Fitting a minibinder to a polyketide cyclase/dehydrase family protein

The site posed a problem of mixed chemistry: a binder had to cover nonpolar side chains on helices, strands and loops while accommodating the charged groups among them. The target was an Actinomycetes protein annotated as polyketide cyclase/dehydrase and lipid transport. Nothing was tested at the bench, and all structures and outcomes were computed.

Target sequence: MQDVEVRRHVAAPVERVWELATDLEGAPRVVSGIESVEVLTPGPFAVGTRWRETRRIFGRSATEEMTVTAVEPHRSYTTEASGPGVRYVSGFAFAPSAGGGTDVTASFGAEPTTTVARVLGALTAPLGRRAIAKALAQDVADIATAAERG

Starting design: GPSFFSNYAAFYDLVYEAFNEGADALERGEDPETVLTAFKTKVIAIARAFADEDDDDDDDEDEDDRDEALDEAQDFFDNGNPDEFLELFRDAKR

A model of the two together, with the target as the first chain:
């Protein structure tokens, strides 16, 4: 699947937005789409941090295990997850805005590693790109709302 | 948290599960046309449910985009070669 990217201005300092975006245990209270989070690694948010994230869809719970693969504090991070024959790569980037606040960019890509995954990915791609863009926009909006209240 | 693709991953996983059901049915010797029809029917049902979950708004523009995306999924099956899908099921077992 081709990458999906959303952008949003947040009326809060980068440090506040970063703190909210990387607070894994607090995420179910901030991000409306997250049912629960189980943090699997000790310590602060860093490369190698792993968690299970559950979202409800179709009246079913869907769980994915995420790993942080890159971090530039207060600037960006990358996460990865896996599905059958597919690798997911996601990112958040944070930049101070010239007029104040923070410009947030959220992105997602899916890379098939098998022929089955390539075909099923192509089958799901029209709805996948639309759904991912909407979900990314909602997640960023939820973080923005929380950051702007604080 | 940095969680922004779980909904698609869940959608893909359900489609993959439906694919495995079809591959298993074919391996058990069920009729290939019946297996392919059941797979198509289940994938379209999953796709429709996925498109409706976060988009039950009265915004006509979003509804048109959703309908177009569902039509593309249907067209993927209608224009596809049935033998190629059946080969994909067989390849999944090997």
């Amino acid at each position: 699947m081709q990458d999906v990217e959303v952008r949003r201005h947040v009326a809060a300092p980068v440090e506040r937005v970063w703190e909210l975006a990387t607070d894994l245990e607090g995420a179910p209270r901030v991000v409306s789409g997250i049912e629960s989070v189980e943090v699997l690694t000790p310590g602060p948010f860093a490369v190698g941090t792993r968690w299970r994230e559950t979202r409800r869809i179709f009246g079913r719970s869907a769980t994915e295990e995420m790993t942080v693969t890159a971090v530039e504090p207060h600037r960006s991070y990358t996460t990865e997850a896996s599905g059958p024959g597919v690798r997911y790569v996601s990112g958040f980037a944070f930049a101070p805005s010239a007029g104040g606040g923070t410009d947030v960019t959220a992105s997602f890509g899916a890379e098939p590693t098998t022929t089955v995954a390539r075909v099923l990915g192509a089958l799901t791609a029209p709805l996948g790109r639309r759904a991912i863009a909407k979900a990314l926009a909602q997640d960023v909006a939820d973080i923005a709302t929380a950051a702007e209240r604080g | 948290g940095p969680s922004f693709f779980s909904n698609y991953a869940a959608f893909y996983d359900l489609v993959y599960e439906a694919f495995n059901e079809g591959a298993d049915a074919l391996e058990r010797g069920e009729d290939p046309e019946t297996v392919l029809t059941a797979f198509k029917t289940k994938v379209i049902a999953i796709a429709r449910a996925f498109a409706d979950e976060d988009d039950d708004d009265d915004d006509d523009e979003d509804e048109d985009d959703r309908d177009e995306a569902l039509d593309e999924a249907q067209d993927f099956f209608d224009n596809g070669n049935p033998d190629e899908f059946l080969e994909l099921f067989r390849d999944a077992k090997r």

The 94-residue minibinder met the target through its N-terminal loop and four helices. Each trial was made from, and compared with, the baseline, meaning the best design up to that point.

The first trial combined E53F and D54I in helix 2, and presumably made the binder superior to the baseline. Glu53 had touched the target's Ile57 and hydrogen-bonded to the backbone of Phe58; phenylalanine gave up that bond but lay against both residues. Ile54 kept a backbone hydrogen bond to the target's Lys134 and added contact with Arg130 and Ala131. Nonpolar cover probably suited these surfaces better than carboxylates, although neither edit could be credited separately. Both were carried forward.

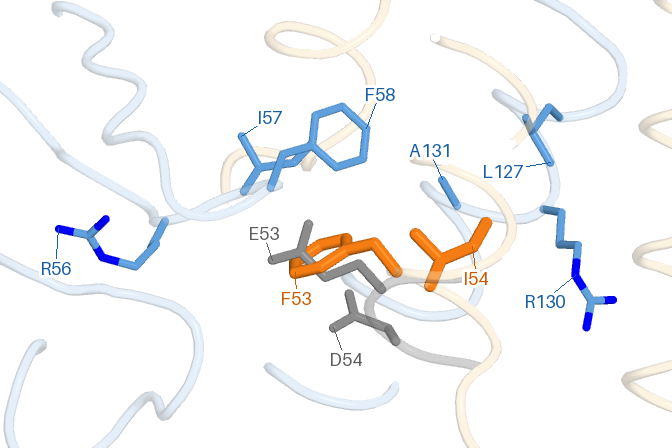
E53F and D54I near the target's Ile57, Phe58, Arg130 and Ala131, with old side chains gray, new ones orange and target residues blue. In every panel, a dashed line is a polar contact in that particular model; the text goes by what most predictions agree on, which may be fewer bonds.

F4H and V43I were modeled together and appeared to impair binding severely. In the N-terminal loop, His4 gained a hydrogen bond to the target's Asp139 but lost the phenylalanine's contacts with Val31 and Ile143. In helix 2, Ile43 only grazed the target's Leu123, on which valine had rested. A polar ring in largely nonpolar surroundings may have been costly, but the pairing left the cause open.

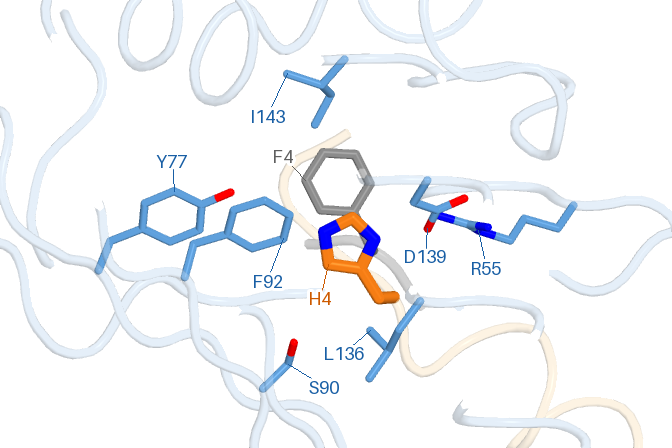
F4H among the target's Phe92, Leu136, Asp139 and Ile143.

In simulations of the complex, the variant with E72I and F85I was predicted to bind less favorably than the baseline. Position 72 in helix 3 touched the target's Pro126 with either side chain, while position 85 in helix 4 lost its faint contact with Val119. A salt bridge from the binder's Asp55 to the target's Arg130 also disappeared, so the pair offered no visible gain to offset its losses.

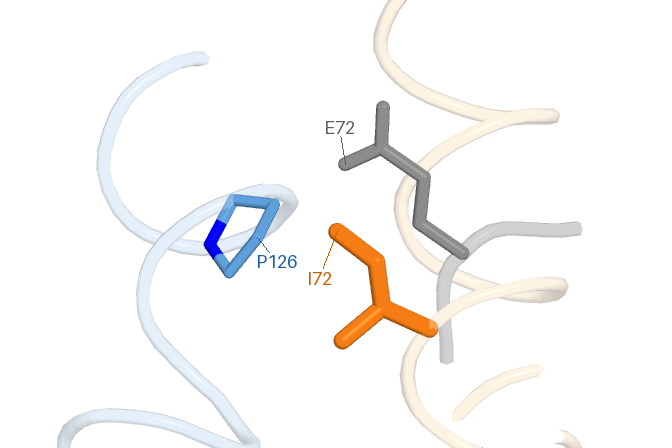
E72I beside the target's Pro126.

Against the baseline, Y16H was predicted to bind worse. Tyr16 in helix 1 had covered the target's Pro84, Val116 and Leu120, and histidine no longer reached Val116. This nonpolar patch seemed to prefer the larger, less polar ring.

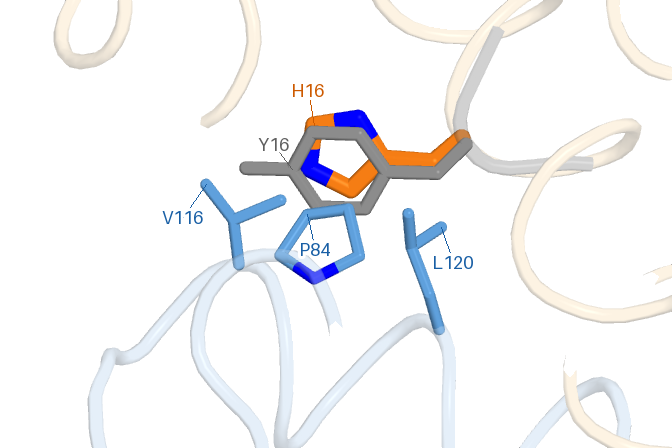
Y16H with the target's Pro84, Val116 and Leu120.

F39Y, in helix 2, presumably left the binder inferior to the baseline. Phe39 had brushed the target's Leu120, and tyrosine brushed Leu123 as well. The added hydroxyl found no partner on the target and may have sat poorly beside these leucines, though such weak contacts explained little.

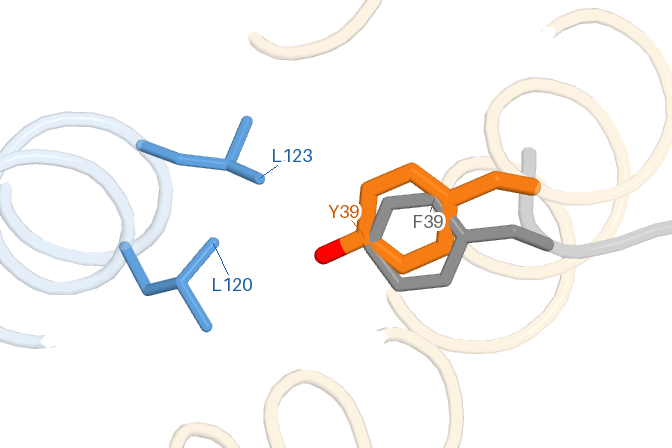
F39Y near the target's Leu120 and Leu123.

When A73I was modeled, it appeared to enhance binding. Ala73 in helix 3 had scarcely reached the target's Leu123, whereas isoleucine settled against Pro126 and Leu127. The larger aliphatic group probably filled space that a methyl had left open. The edit joined E53F and D54I in the baseline.

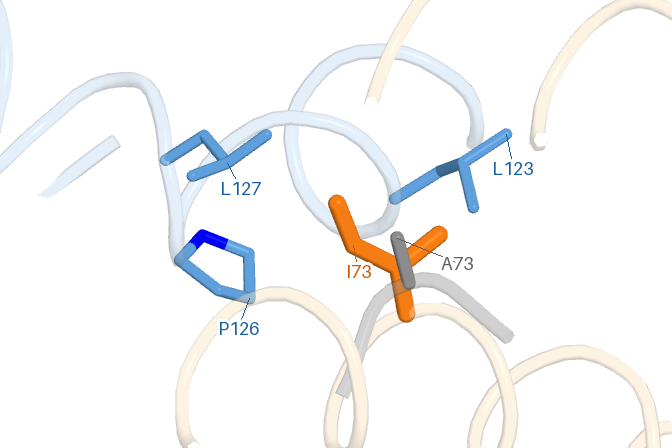
A73I with the target's Leu123, Pro126 and Leu127.

The variant combining Y12F and F39Y was computed to bind less favorably than the baseline. Tyr12 in helix 1 had hydrogen-bonded to the backbone of the target's Pro84. Phenylalanine lost that bond and its contacts with Pro84 and Val86, lying instead against Ala117, Leu120 and Gly121. Position 39 remained marginal. Because F39Y had been unfavorable alone, the share due to Y12F was unclear.

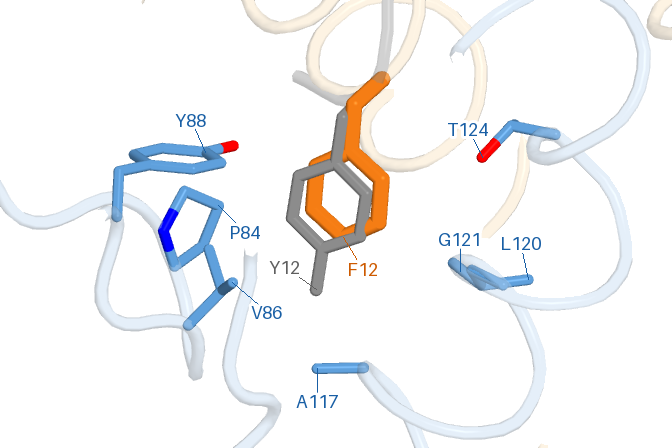
Y12F among the target's Pro84, Val86, Ala117, Leu120 and Gly121.

With F5V and A69S, the design was expected to bind about as well as the baseline. In the N-terminal loop, Val5 kept the target's Glu64, Met66 and Phe108 but lost Ala81 and Tyr88. In helix 3, Ser69 stayed against the target's Leu127 and exchanged nonpolar contact with Pro126 for a hydrogen bond to its backbone. The edits may have offset each other, or each mattered little, and neither was retained.

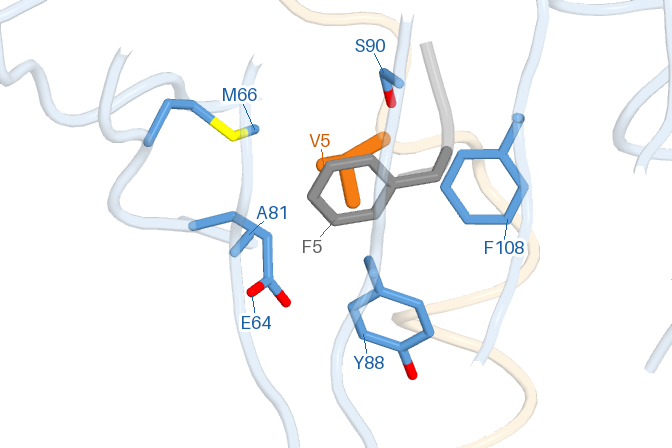
F5V with the target's Glu64, Met66, Ala81, Tyr88 and Phe108.

A9K presumably made the binder inferior to the baseline. Ala9 in helix 1 had touched the target's Tyr88, and lysine kept that contact while forming a salt bridge with Glu64. However, the binder's Tyr12 lost its nonpolar contact with the target's Pro84. Accommodating a long, charged side chain may have cost more than the ion pair returned.

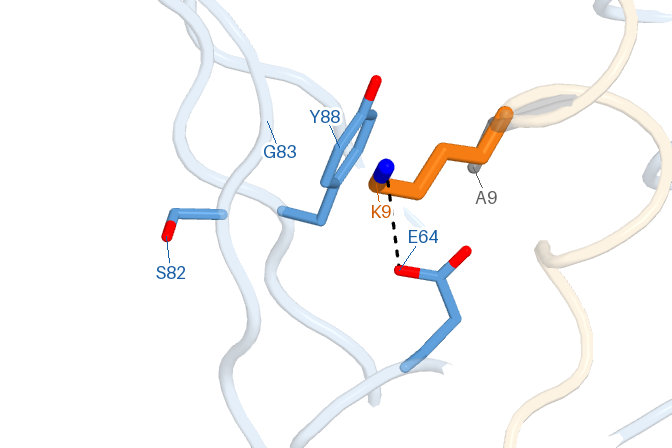
A9K beside the target's Glu64 and Tyr88.

In the model, N7S appeared to leave binding unaffected and was not kept. Asparagine and serine at this helix 1 position both touched the target's Ile57, suggesting that the amide was dispensable.

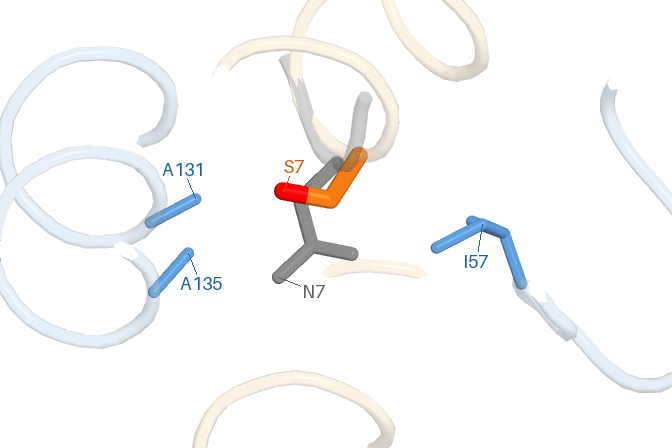
N7S near the target's Ile57, Ala131 and Ala135.

The simulated F76V variant was expected to bind about as favorably as the baseline. Phe76 in helix 3 had spanned the target's Val119, Ala122 and Leu123, while valine reached only Leu123. The ring's wider coverage apparently added little, but the baseline stayed unchanged.

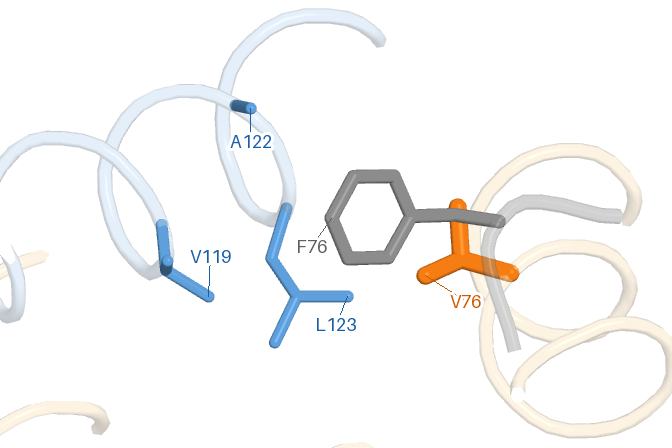
F76V with the target's Val119, Ala122 and Leu123.

N7D was predicted to match the baseline and was not adopted. Aspartate preserved the asparagine's contact with the target's Ile57 and formed no salt bridge, so this position seemed indifferent to a negative charge.

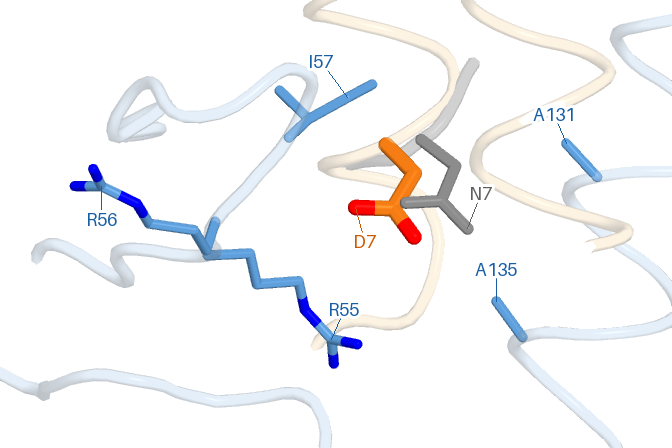
N7D near the target's Arg55, Arg56 and Ile57.

N7S together with Y12F presumably made the binder inferior to the baseline. Ser7 now only skimmed the target's Ile57, Ala131 and Ala135, and Phe12 again lost Val86 and Pro84, including the backbone hydrogen bond. Since N7S had been neutral alone, the missing tyrosine hydroxyl was the likelier cause.

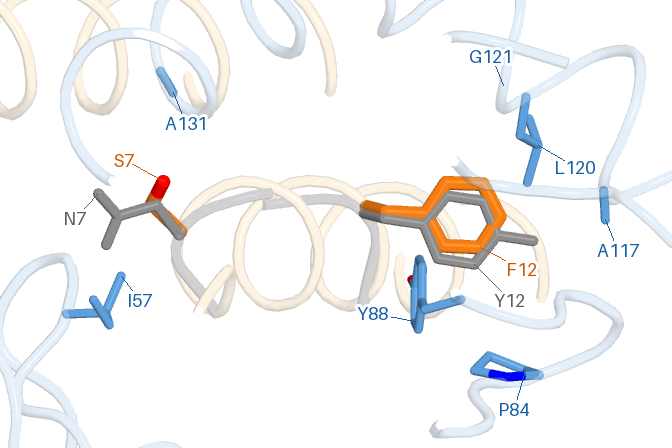
N7S and Y12F with the target's Ile57, Pro84, Ala117 and Leu120.

Modeling F4M revealed no apparent effect on binding, and phenylalanine was retained. Methionine kept the ring's contacts with the target's Leu136 and Asp139 and also reached Ser90 and Phe92. A flexible nonpolar chain could evidently substitute for the aromatic one.

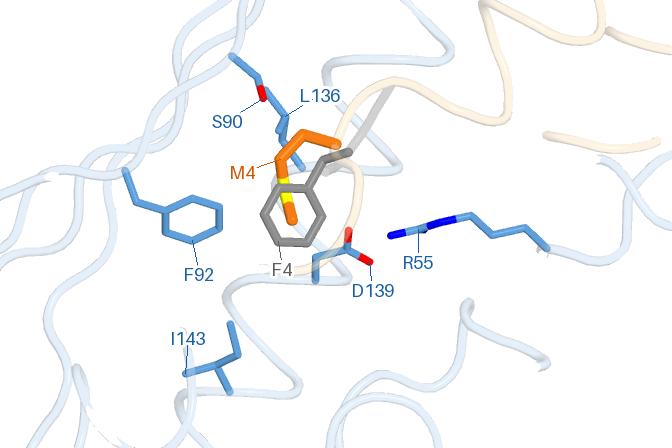
F4M among the target's Ser90, Phe92, Leu136 and Asp139.

The variant with V43I and F53L was predicted to bind less favorably than the baseline. Ile43 still met the target's Leu123, and Leu53 still met Ile57 and Phe58, so the contacts did not explain the result. V43I had now appeared in two unfavorable pairs, but never alone.

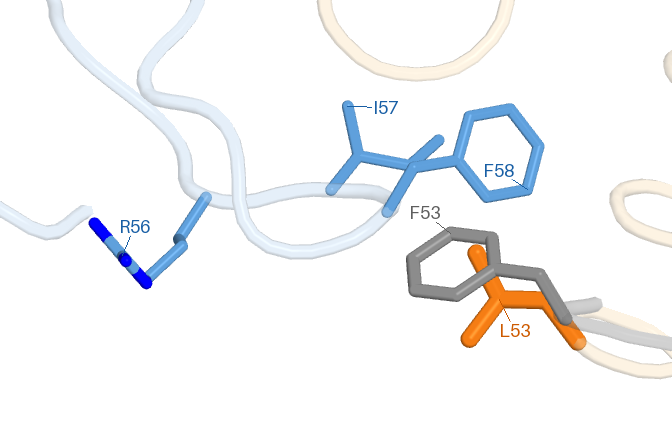
F53L beside the target's Ile57 and Phe58.

Relative to the baseline, Y8W was expected to bind equally well and was not kept. In helix 1, tryptophan preserved the tyrosine's hydrogen bond to the target's Thr124 and its contacts with Phe108, Gly128 and Ile132. It traded the target's Met1 and Tyr88 for Asp3, Ala125 and Arg129, apparently an even exchange.

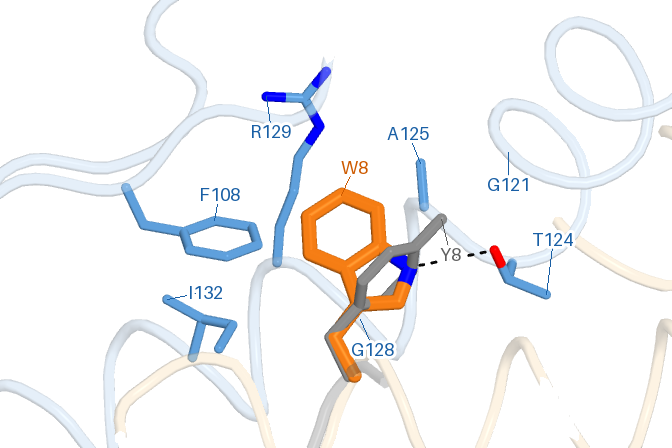
Y8W among the target's Phe108, Thr124, Gly128 and Ile132.

L70I presumably left the binder on par with the baseline, which remained unchanged. Both isomers at this helix 3 position made only glancing contact with the target's Leu127, so their branching probably mattered little.

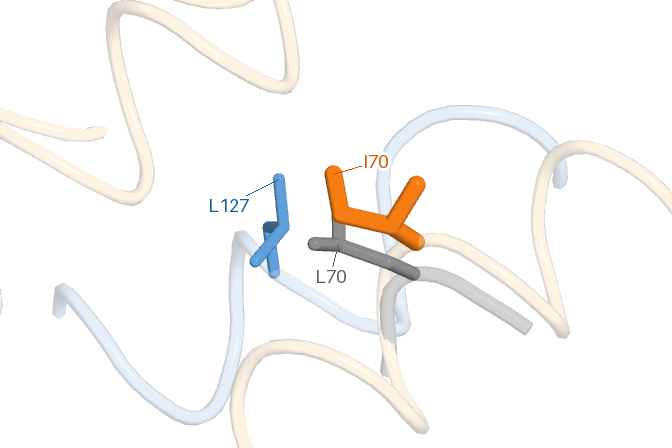
L70I near the target's Leu127.

The best design overall carried E53F, D54I and A73I. It was predicted to bind better than the starting design, with a confidently modeled interface.

Final design: GPSFFSNYAAFYDLVYEAFNEGADALERGEDPETVLTAFKTKVIAIARAFADFIDDDDDDEDEDDRDEALDEIQDFFDNGNPDEFLELFRDAKR

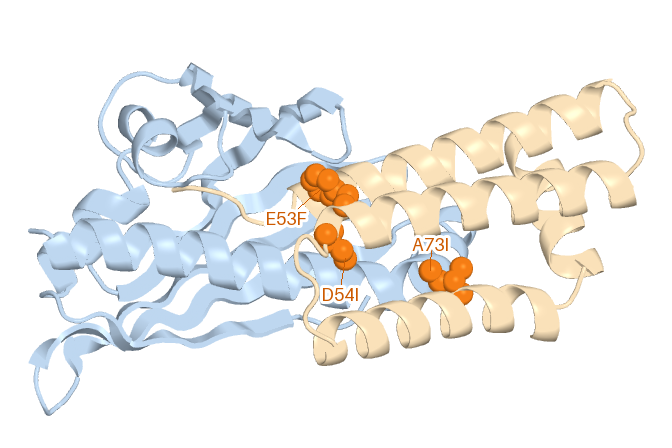
The whole final complex, with the target pale blue, the binder pale orange and side chains that differ from the start as orange spheres.

The predictions favored broad nonpolar coverage secured by a few polar bonds. In the binder's helix 1, they favored tyrosine at 12 for its hydrogen bond to the target's Pro84 backbone, tyrosine at 16 over Pro84, Val116 and Leu120, and alanine at 9. Position 8 accepted tyrosine or tryptophan, each bonding to the target's Thr124. The gains came from Ile73 against the target's Pro126 and Leu127, and jointly from Phe53 against its Ile57 and Phe58 and Ile54 against its Arg130 and Ala131. Nearby, the binder's Asp55, Asp62 and Asp65 paired with the target's Arg130, with Asp55 and Asp62 also reaching Lys134, although these aspartates were never varied.

Binder position 4 accepted phenylalanine or methionine, and positions 7, 70 and 76 tolerated the replacements tried. The predictions argued against lysine at 9, histidine at 16, tyrosine at 39 and probably phenylalanine at 12. They also disfavored the pairs E72I with F85I, V43I with F53L and, most strongly, F4H with V43I. A new salt bridge or hydrogen bond did not suffice to improve predicted binding, and the favored edits all placed nonpolar bulk on nonpolar parts of the target.